# Reading the interface between a minibinder and the wos2 CS domain

The starting design is an 86-residue minibinder that lays four strands and their neighbouring loops against the strands of its target, the CS domain of wos2 from Schizosaccharomyces pombe. All structures and binding outcomes here come from computation, and none has been measured.

Target sequence: TQIPEVLWAQRSNKDDAEKNVIYLTVLIPDAVDPKINLTPEKLVIDSKSGANAHYAVQIDFFKDIDVEKSKYSVTGRYIFFVLYKKELQEEFWPRLT

Starting design: GMKIVEFKKDDLDIDIIILESKNNYLVQVVFFDENGDVVEGPAIIDGEDIDKKTFEKILNAKDPRKLVRKVLKKLGYDKLAKLLEQ

Predicted complex (target, then binder):
């Protein structure tokens, strides 16, 4: 089992919920039957990749995520998440986890 | 590094997300409606699509829309490229 590379960027705004977001990209090529479990506290991904590869990762977030508003998309080279921060704040998260 | 440049066109919010790690570089384009819902994208441009020199031009541009639009058209994303018109 391999751990995928994760890249992320963020926006923060104390007044505008849609601008309190984490853009998270998980590099799993040719994901097959991806199991994605998102809670306010963590993201767990378990996925096959092609015929013989397997990726798994758990990300424990620095602060809570608004699961109901958050979305993801699976592409041929990545799984991309738009994760909305539950708490609105001006300050950036100092880290993803 | 990382950088987000935001734009508005019509009723859409547009984020261009420029990411670089030790091994990878990405340019992502996401379009949102007035409610904050993603309505188009993400379009993801990576090292299979552009070379590092082109990525650096996008990263350093004050307004990367022209460069990103050109790349999207080359990749066949004509609808998304049109949404980036100034």
């Amino acid at each position: 089992t391999q751990i995928p590379e994760v890249l992320w960027a963020q926006r923060s705004n104390k007044d505008d919920a849609e601008k309190n977001v984490i853009y998270l990209t998980v590099l799993i090529p040719d994901a097959v039957d991806p199991k994605i479990n998102l809670t306010p506290e963590k993201l767990v991904i378990d996925s096959k990749s092609g015929a013989n590869a397997h990726y798994a990762v758990q990300i424990d977030f620095f602060k809570d995520i608004d699961v109901e508003k958050s979305k993801y998309s699976v592409t041929g080279r990545y799984i991309f998440f738009v994760l909305y921060k539950k708490e609105l704040q001006e300050e950036f998260w100092p880290r993803l986890t | 590094g990382m950088k987000i440049v935001e734009f508005k066109k019509d009723d859409l919010d547009i984020d261009i997300i420029i990411l670089e790690s030790k091994n990878n570089y990405l340019v992502q384009v996401v379009f949102f409606d007035e409610n904050g819902d993603v309505v188009e994208g993400p379009a993801i441009i990576d090292g299979e699509d552009i070379d590092k020199k082109t990525f650096e031009k996008i990263l350093n541009a004050k307004d990367p829309r022209k460069l990103v639009r050109k790349v999207l058209k080359k990749l066949g994303y004509d609808k998304l490229a049109k949404l980036l018109e100034q």

In the middle of the interface, binder I4, I17, L19, L26, V30 and I44 cover a largely nonpolar surface that includes target L7, A9, Y23, Y78 and F80. Polar contacts surround it. Binder E6 and D15 pair with target R11, binder D37 with target K71, and binder D46, E48 and D49 with target R77. Binder S21 and N24 form hydrogen bonds to target E5.

Each design makes edits to the best binder so far, called the baseline, and is compared with it.

## The central face and its flanking loops

Q: What does G36K+V38F, a pair of edits in one binder loop, do to the starting design?

A: The design is superior by the score, and both edits enter the baseline. Binder V38 only grazes target V82, whereas F38 lies against target K71 and F80. Binder K36 meets target E18, replacing glycine's backbone hydrogen bond to target Y84. Extra aromatic packing and a positive charge near an acid could both help, but their effects cannot be separated.

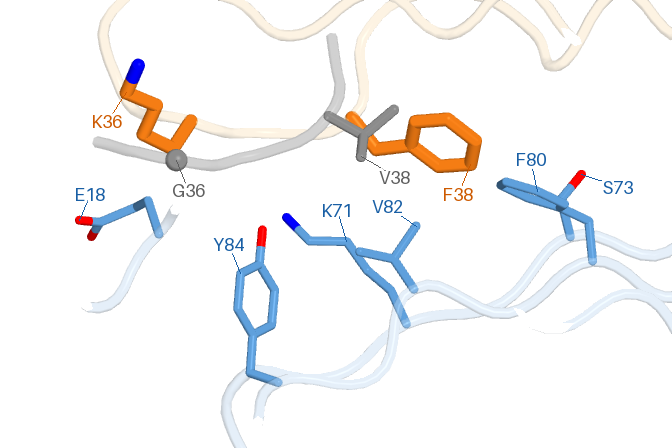
Binder edits V38F and G36K are shown with old side chains in gray, new ones in orange, and target E18, K71, S73, F80, V82 and Y84 in blue. Here and below, any dashes link polar atoms that lie close in one sampled model; only those that persist from model to model count as bonds in the text.

Q: How does I17M+G41Y, in the second strand and a loop, compare?

A: By the score it is far inferior, so the baseline stays. Binder M17 touches target Y23 and F80 as isoleucine does, and binder Y41 reaches target S73. However, binder I4 loses its packing against target R11 and Y23. The new side chains may shift how the strands sit, though neither is tested alone.

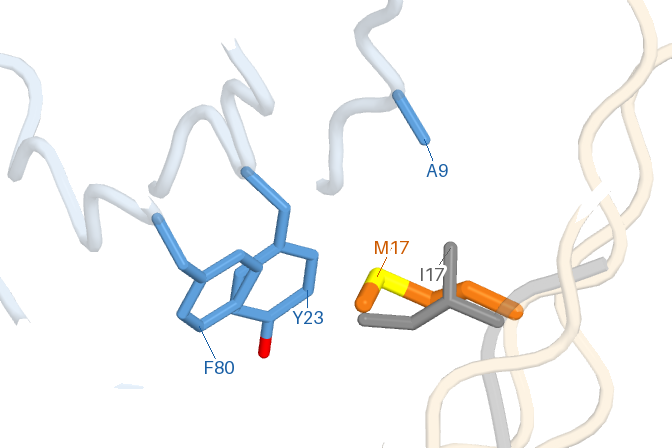
Binder edit I17M appears with target A9, Y23 and F80.

Q: What happens when D15Q+D46M removes two of the binder's acids?

A: The result is inferior by the score. Binder Q15 hydrogen-bonds to target R11 and Y23 but cannot form the salt bridge to R11. Binder M46 rests on target L27 and R77, giving up a salt bridge to R77 and a hydrogen bond to target Y78. Neutral contacts apparently do not repay the combined losses.

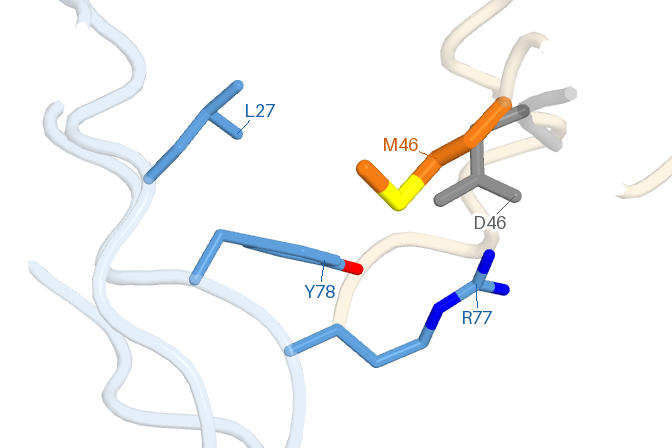
Binder edit D46M is drawn beside target L27, R77 and Y78.

Q: And if the methionine comes with a different loop edit, as I17M+D49N?

A: This design is far inferior by the score. Binder M17 again keeps target Y23 and F80 as neighbours, while binder N49 loses the salt bridge to target R77. Binder D46 also loses its hydrogen bond to target Y78. Two large setbacks now share I17M, which casts suspicion on it without isolating it.

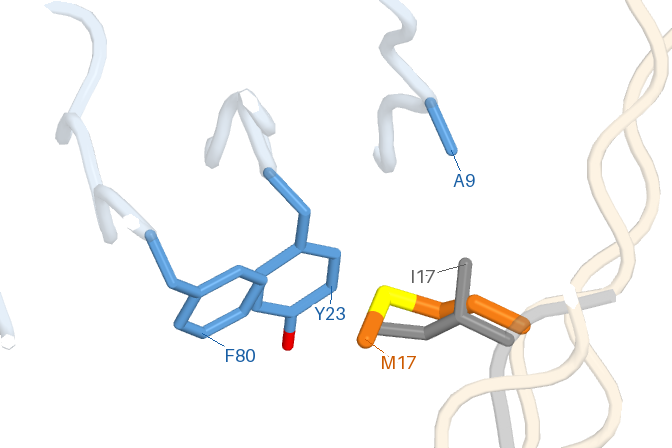
Target A9, Y23 and F80 are shown around binder edit I17M.

## The loops near target E5 and K71, and the strand between them

Q: How does S21I+N23E fare in the loop facing target E5?

A: It is far inferior to the baseline by the score. No reliable placement is predicted, so its contacts cannot be read. In the baseline, binder S21 hydrogen-bonds to target E5 and touches target L7, while binder N23 only brushes E5. Isoleucine lacks the hydroxyl for that bond, and glutamate would bring a like charge close, so either might contribute.

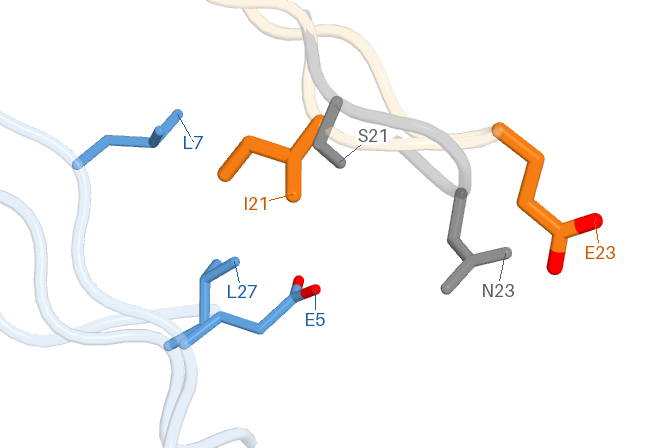
Binder edits S21I and N23E appear with target E5, L7 and L27, with the old binder laid onto the new pose.

Q: What comes of D15Q+V30W, in the second and third strands?

A: The score rates it inferior. Binder Q15 retains the hydrogen bond to target Y23 but loses the salt bridge to target R11. Binder W30 spans target F80 and V82, where valine meets only F80. Meanwhile binder L19, L26 and F38 each lose packing, suggesting that the added reach comes at its neighbours' expense.

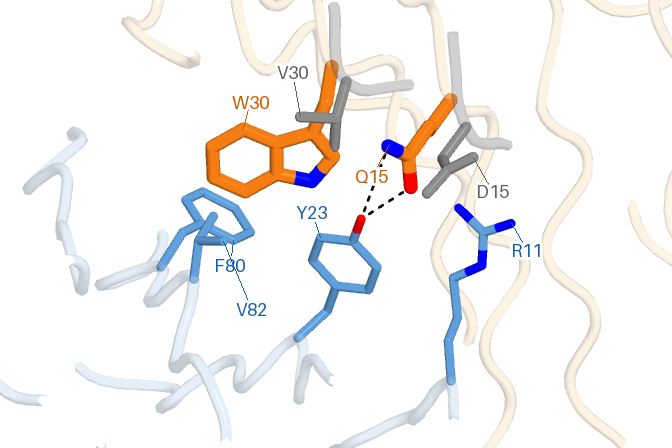
Binder edits D15Q and V30W are shown with target R11, Y23, F80 and V82.

Q: What is the effect of giving a loop glycine a side chain with G41H?

A: The design is about level by the score and is not kept. Glycine hardly reaches target S73, whereas binder H41 hydrogen-bonds to it and touches target T75. Binder L19 and L26 lose contact with target A9 and L7, respectively, so gains and losses may cancel.

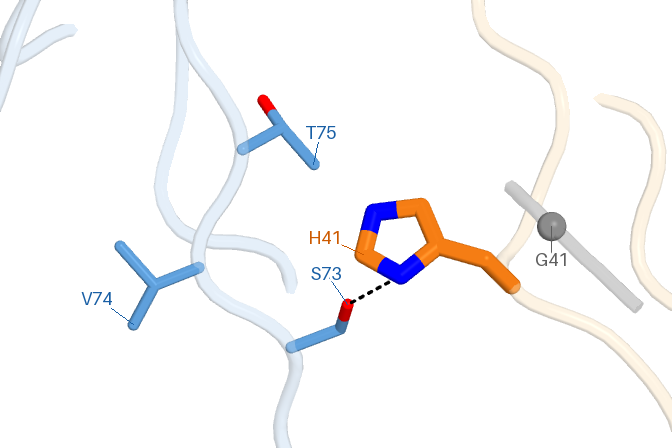
Binder edit G41H is drawn with target S73, V74 and T75.

Q: What about lengthening a loop acid with D37E?

A: The score is essentially unchanged, and the baseline stays. Binder E37 forms a salt bridge to target K71 just as aspartate does. A flexible lysine can plausibly meet an acid of either length.

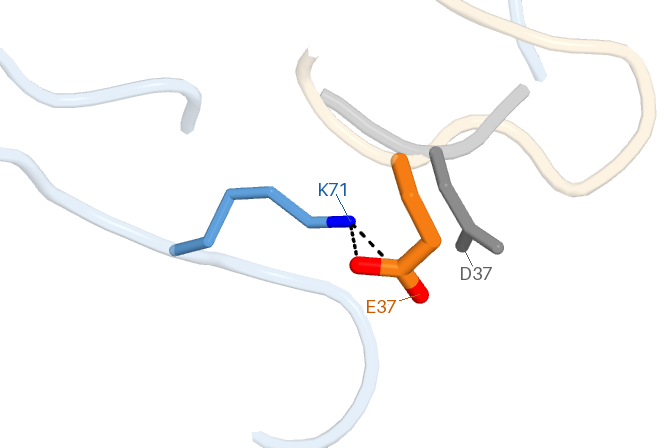
Binder edit D37E is shown beside target K71.

Q: Where does S21K+N24F, which enlarges two loop side chains, stand?

A: It comes out inferior by the score. Binder K21 forms a salt bridge to target E5 and a hydrogen bond to the backbone of target V6. Binder F24 trades its hydrogen bond to E5 for wider packing across target L7, L27 and Y78. Yet binder I4, L19 and L26 all lose contacts, so the bulkier loop may unsettle the strands.

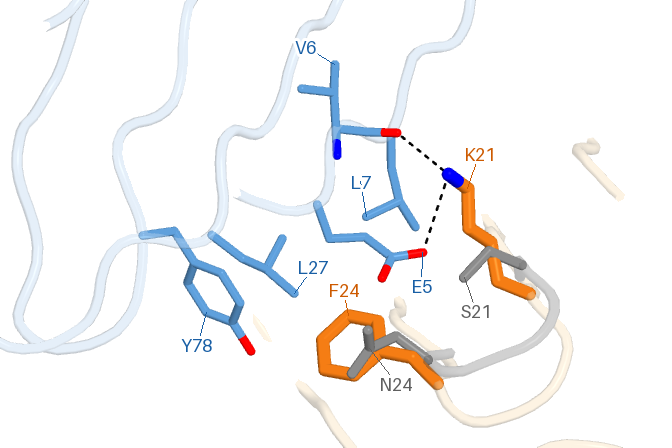
Binder edits S21K and N24F appear among target E5, V6, L7, L27 and Y78.

## The binder's strands and the target's arginines

Q: How does the first strand respond to I4H?

A: By the score, the design is far inferior. Binder I4 nestles among target A9, Q10, R11 and Y23, and with histidine the complex has no trustworthy predicted arrangement. Since this is a single edit, the loss belongs to this position. A flat, polar ring probably substitutes poorly for a branched hydrocarbon here.

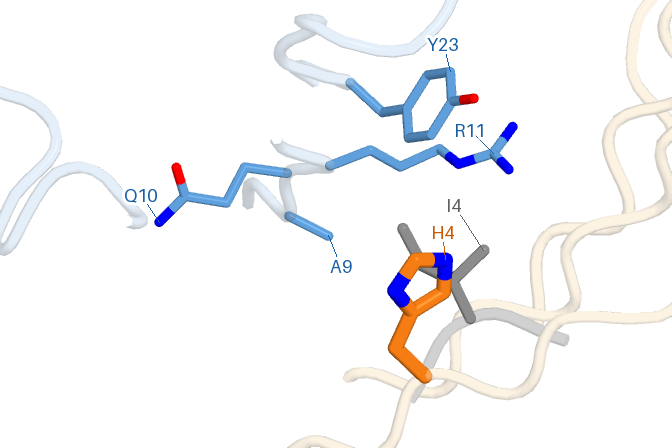
Binder edit I4H is drawn with target A9, Q10, R11 and Y23.

Q: What follows from shortening a loop acid with E48D?

A: The design is inferior by the score. Binder E48 both lies along target R77 and forms a salt bridge with it, whereas D48 scarcely reaches it. The charge is the same, so the likely lesson is that an acid needs enough length to meet its partner.

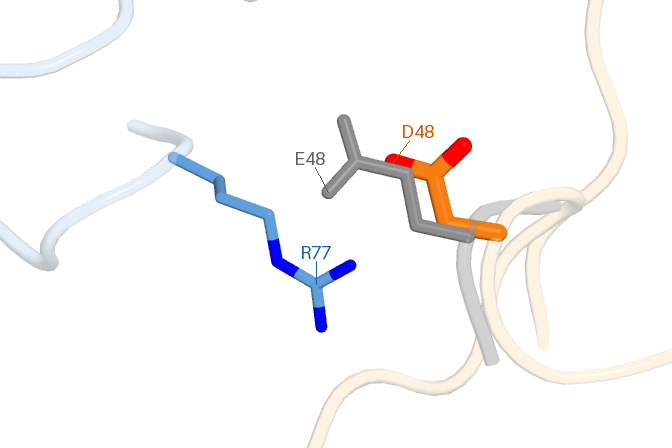
Binder edit E48D appears next to target R77.

Q: What does an aromatic ring do in the second strand, as I17F?

A: It makes the design far inferior by the score. Binder I17 sits against target Y23 and F80, but the phenylalanine version cannot be placed with confidence. Together with the methionine designs, this suggests that the site needs isoleucine's compact, branched shape as well as its nonpolar character.

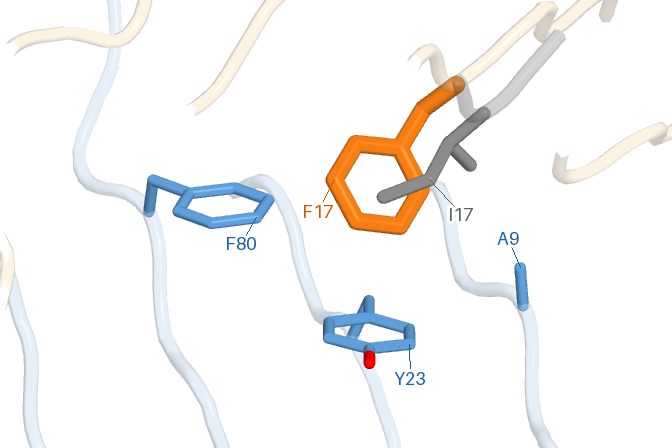
Binder edit I17F is shown with target A9, Y23 and F80.

Q: How does V30W perform by itself?

A: The score marks it far inferior. Binder W30 still touches target F80, but packing is lost between binder D15 and target Y23, binder L19 and target A9, and binder L26 and target T25. The large ring may prop the surfaces apart. The contacts do not explain why the setback is smaller when D15Q accompanies it.

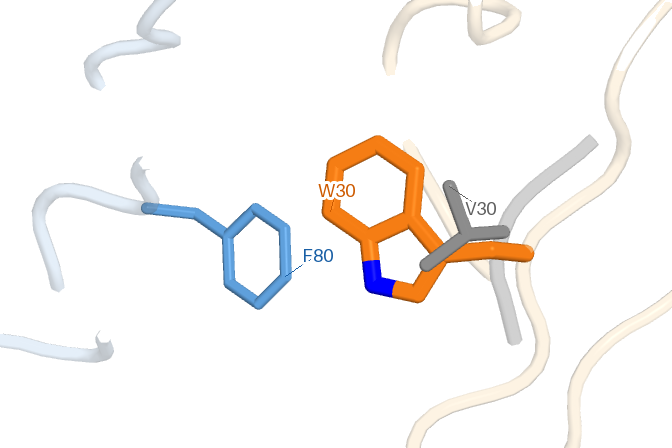
Binder edit V30W is drawn with target F80.

Q: And D15Q by itself?

A: It roughly ties with the baseline by the score and is not adopted. Binder Q15 loses the salt bridge to target R11 but keeps both its hydrogen bond and its packing with target Y23. The charge therefore seems dispensable, which points toward D46M and V30W as the likelier causes of the earlier paired setbacks.

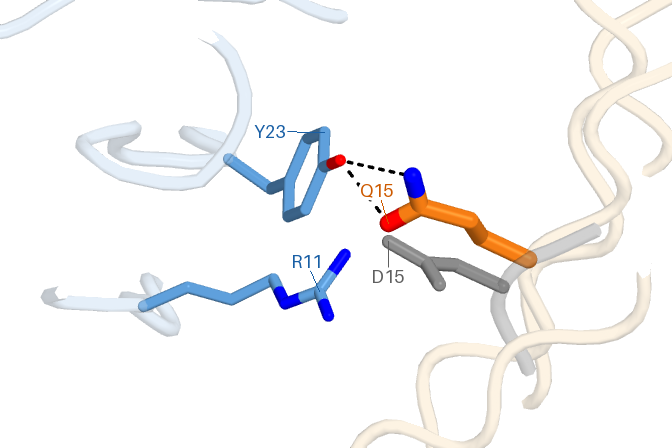
Binder edit D15Q appears with target R11 and Y23.

## From target A9 across to Y78 and F80

Q: What does M2Y do near the beginning of the first strand?

A: The design is superior by the score, and M2Y joins the baseline. Binder Y2 rests on target A9, as methionine does. A rigid ring may cover that small side chain more effectively, but the contacts offer no clear explanation, and binder F38 even loses its contact with target F80.

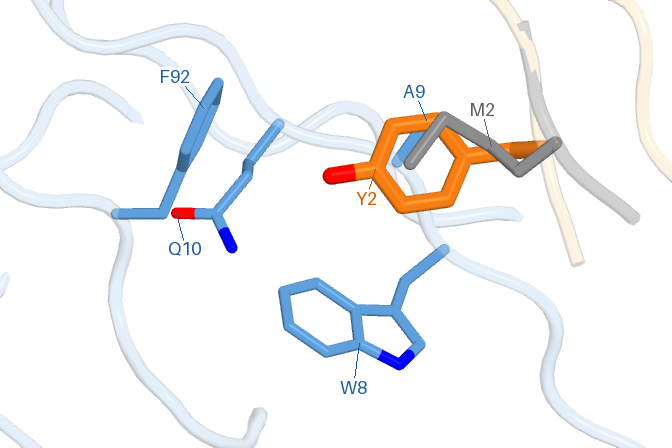
Binder edit M2Y is shown with target W8, A9, Q10 and F92.

Q: How do the loop edits S21M+P42A compare with this baseline?

A: Together they are inferior by the score. Binder M21 touches target L7 and L27, but the hydrogen bonds from binder positions 21 and 24 to target E5 both disappear. Binder A42 gives up proline's packing against target S73 and F80 and only skims target Y78. Either loss could matter.

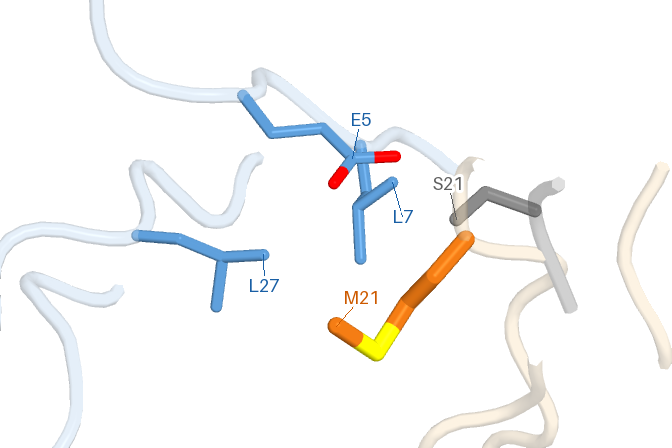
Binder edit S21M is drawn beside target E5, L7 and L27.

Q: What happens when I44T puts a hydroxyl on the fourth strand?

A: The score shows little difference, so isoleucine stays. Binder T44 keeps the packing against target Y78 and adds a hydrogen bond to it, while binder K36 and D37 lose their salt bridges to target E18 and K71. Tyrosine offers both a ring and a hydroxyl, which may be why either side chain suits it.

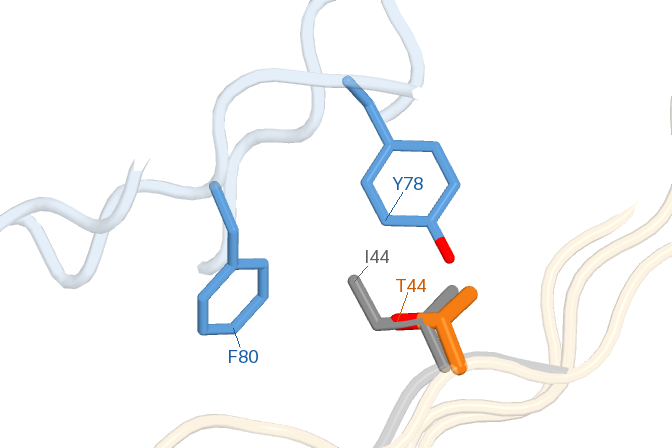
Binder edit I44T appears with target Y78 and F80.

Q: What results from lengthening one loop acid and shortening another, with D37E+E40D?

A: By the score the pair is superior, and both edits are carried forward. Binder E37 keeps the salt bridge to target K71, position 40 has no stable target contact with either acid, and binder F38 regains target F80. The loop may settle more favorably. D37E alone makes little difference on the earlier baseline, hinting at a role for E40D or the combination, but E40D is never tested alone.

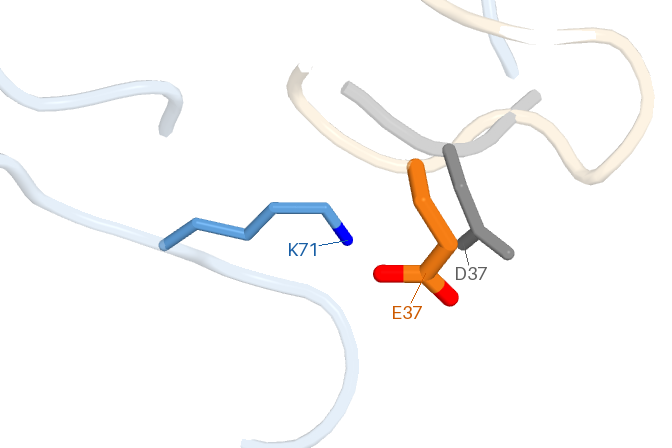
Target K71 is drawn beside binder edit D37E.

Q: What if V30Q+D49L makes a strand position polar and a loop position nonpolar?

A: That design is far inferior by the score. Binder Q30 leaves target F80 and hydrogen-bonds to target Y23, which loses its bond to binder D15. Binder L49 touches target L27 in place of the salt bridge to target R77. Disturbed central packing and a lost charge pair are both plausible causes.

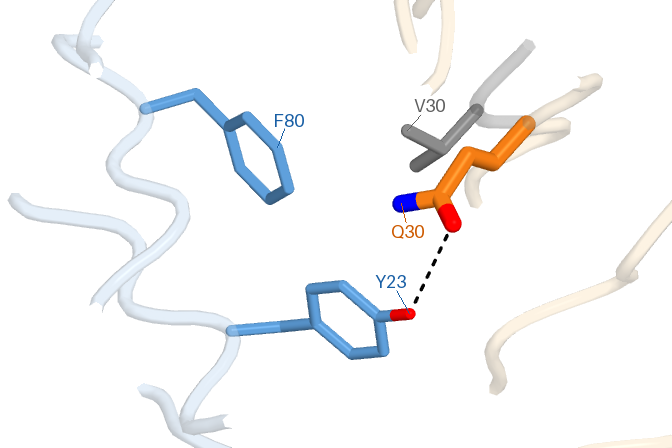
Binder edit V30Q is shown with target Y23 and F80.

## The whole interface

The best design overall carries M2Y+G36K+D37E+V38F+E40D. It is far superior to the starting design by the score, and its interface is predicted with confidence.

Final design: GYKIVEFKKDDLDIDIIILESKNNYLVQVVFFDENKEFVDGPAIIDGEDIDKKTFEKILNAKDPRKLVRKVLKKLGYDKLAKLLEQ

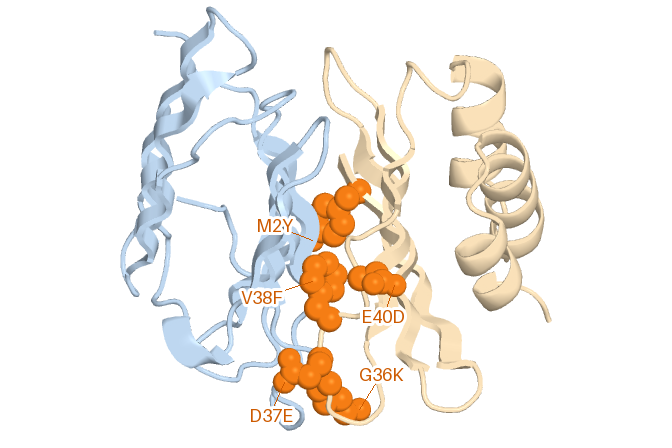
The whole final complex is shown with the target in pale blue, the binder in pale orange, and side chains that differ from the start as orange spheres.

At the centre, the predictions favor compact, branched, nonpolar side chains: binder I4 against target A9, R11 and Y23, binder I17 against Y23, and binder V30 against target F80. Every design with a bulkier, longer or more polar residue at these positions is inferior. Binder L19 and L26 extend the packing over target L7, and binder Q28 hydrogen-bonds to target T25, though none of these is varied.

Around the rim, the predictions favor small hydrogen-bonding residues at binder positions 21 and 24 for target E5, and acids at binder positions 46, 48 and 49 for target R77. The clearest evidence is for glutamate's length at 48, since the others change only in pairs. Binder positions 15, 41 and 44 are more tolerant, accepting glutamine, histidine and threonine, respectively.

The predicted gains lie at the edges: tyrosine at binder position 2 over target A9, and a binder loop that presents K36 to target E18, an acid to target K71 and F38 to target F80. The predictions favor building on those edges while avoiding extra bulk in the centre, large residues facing target E5, and the loss of salt bridges to target R77.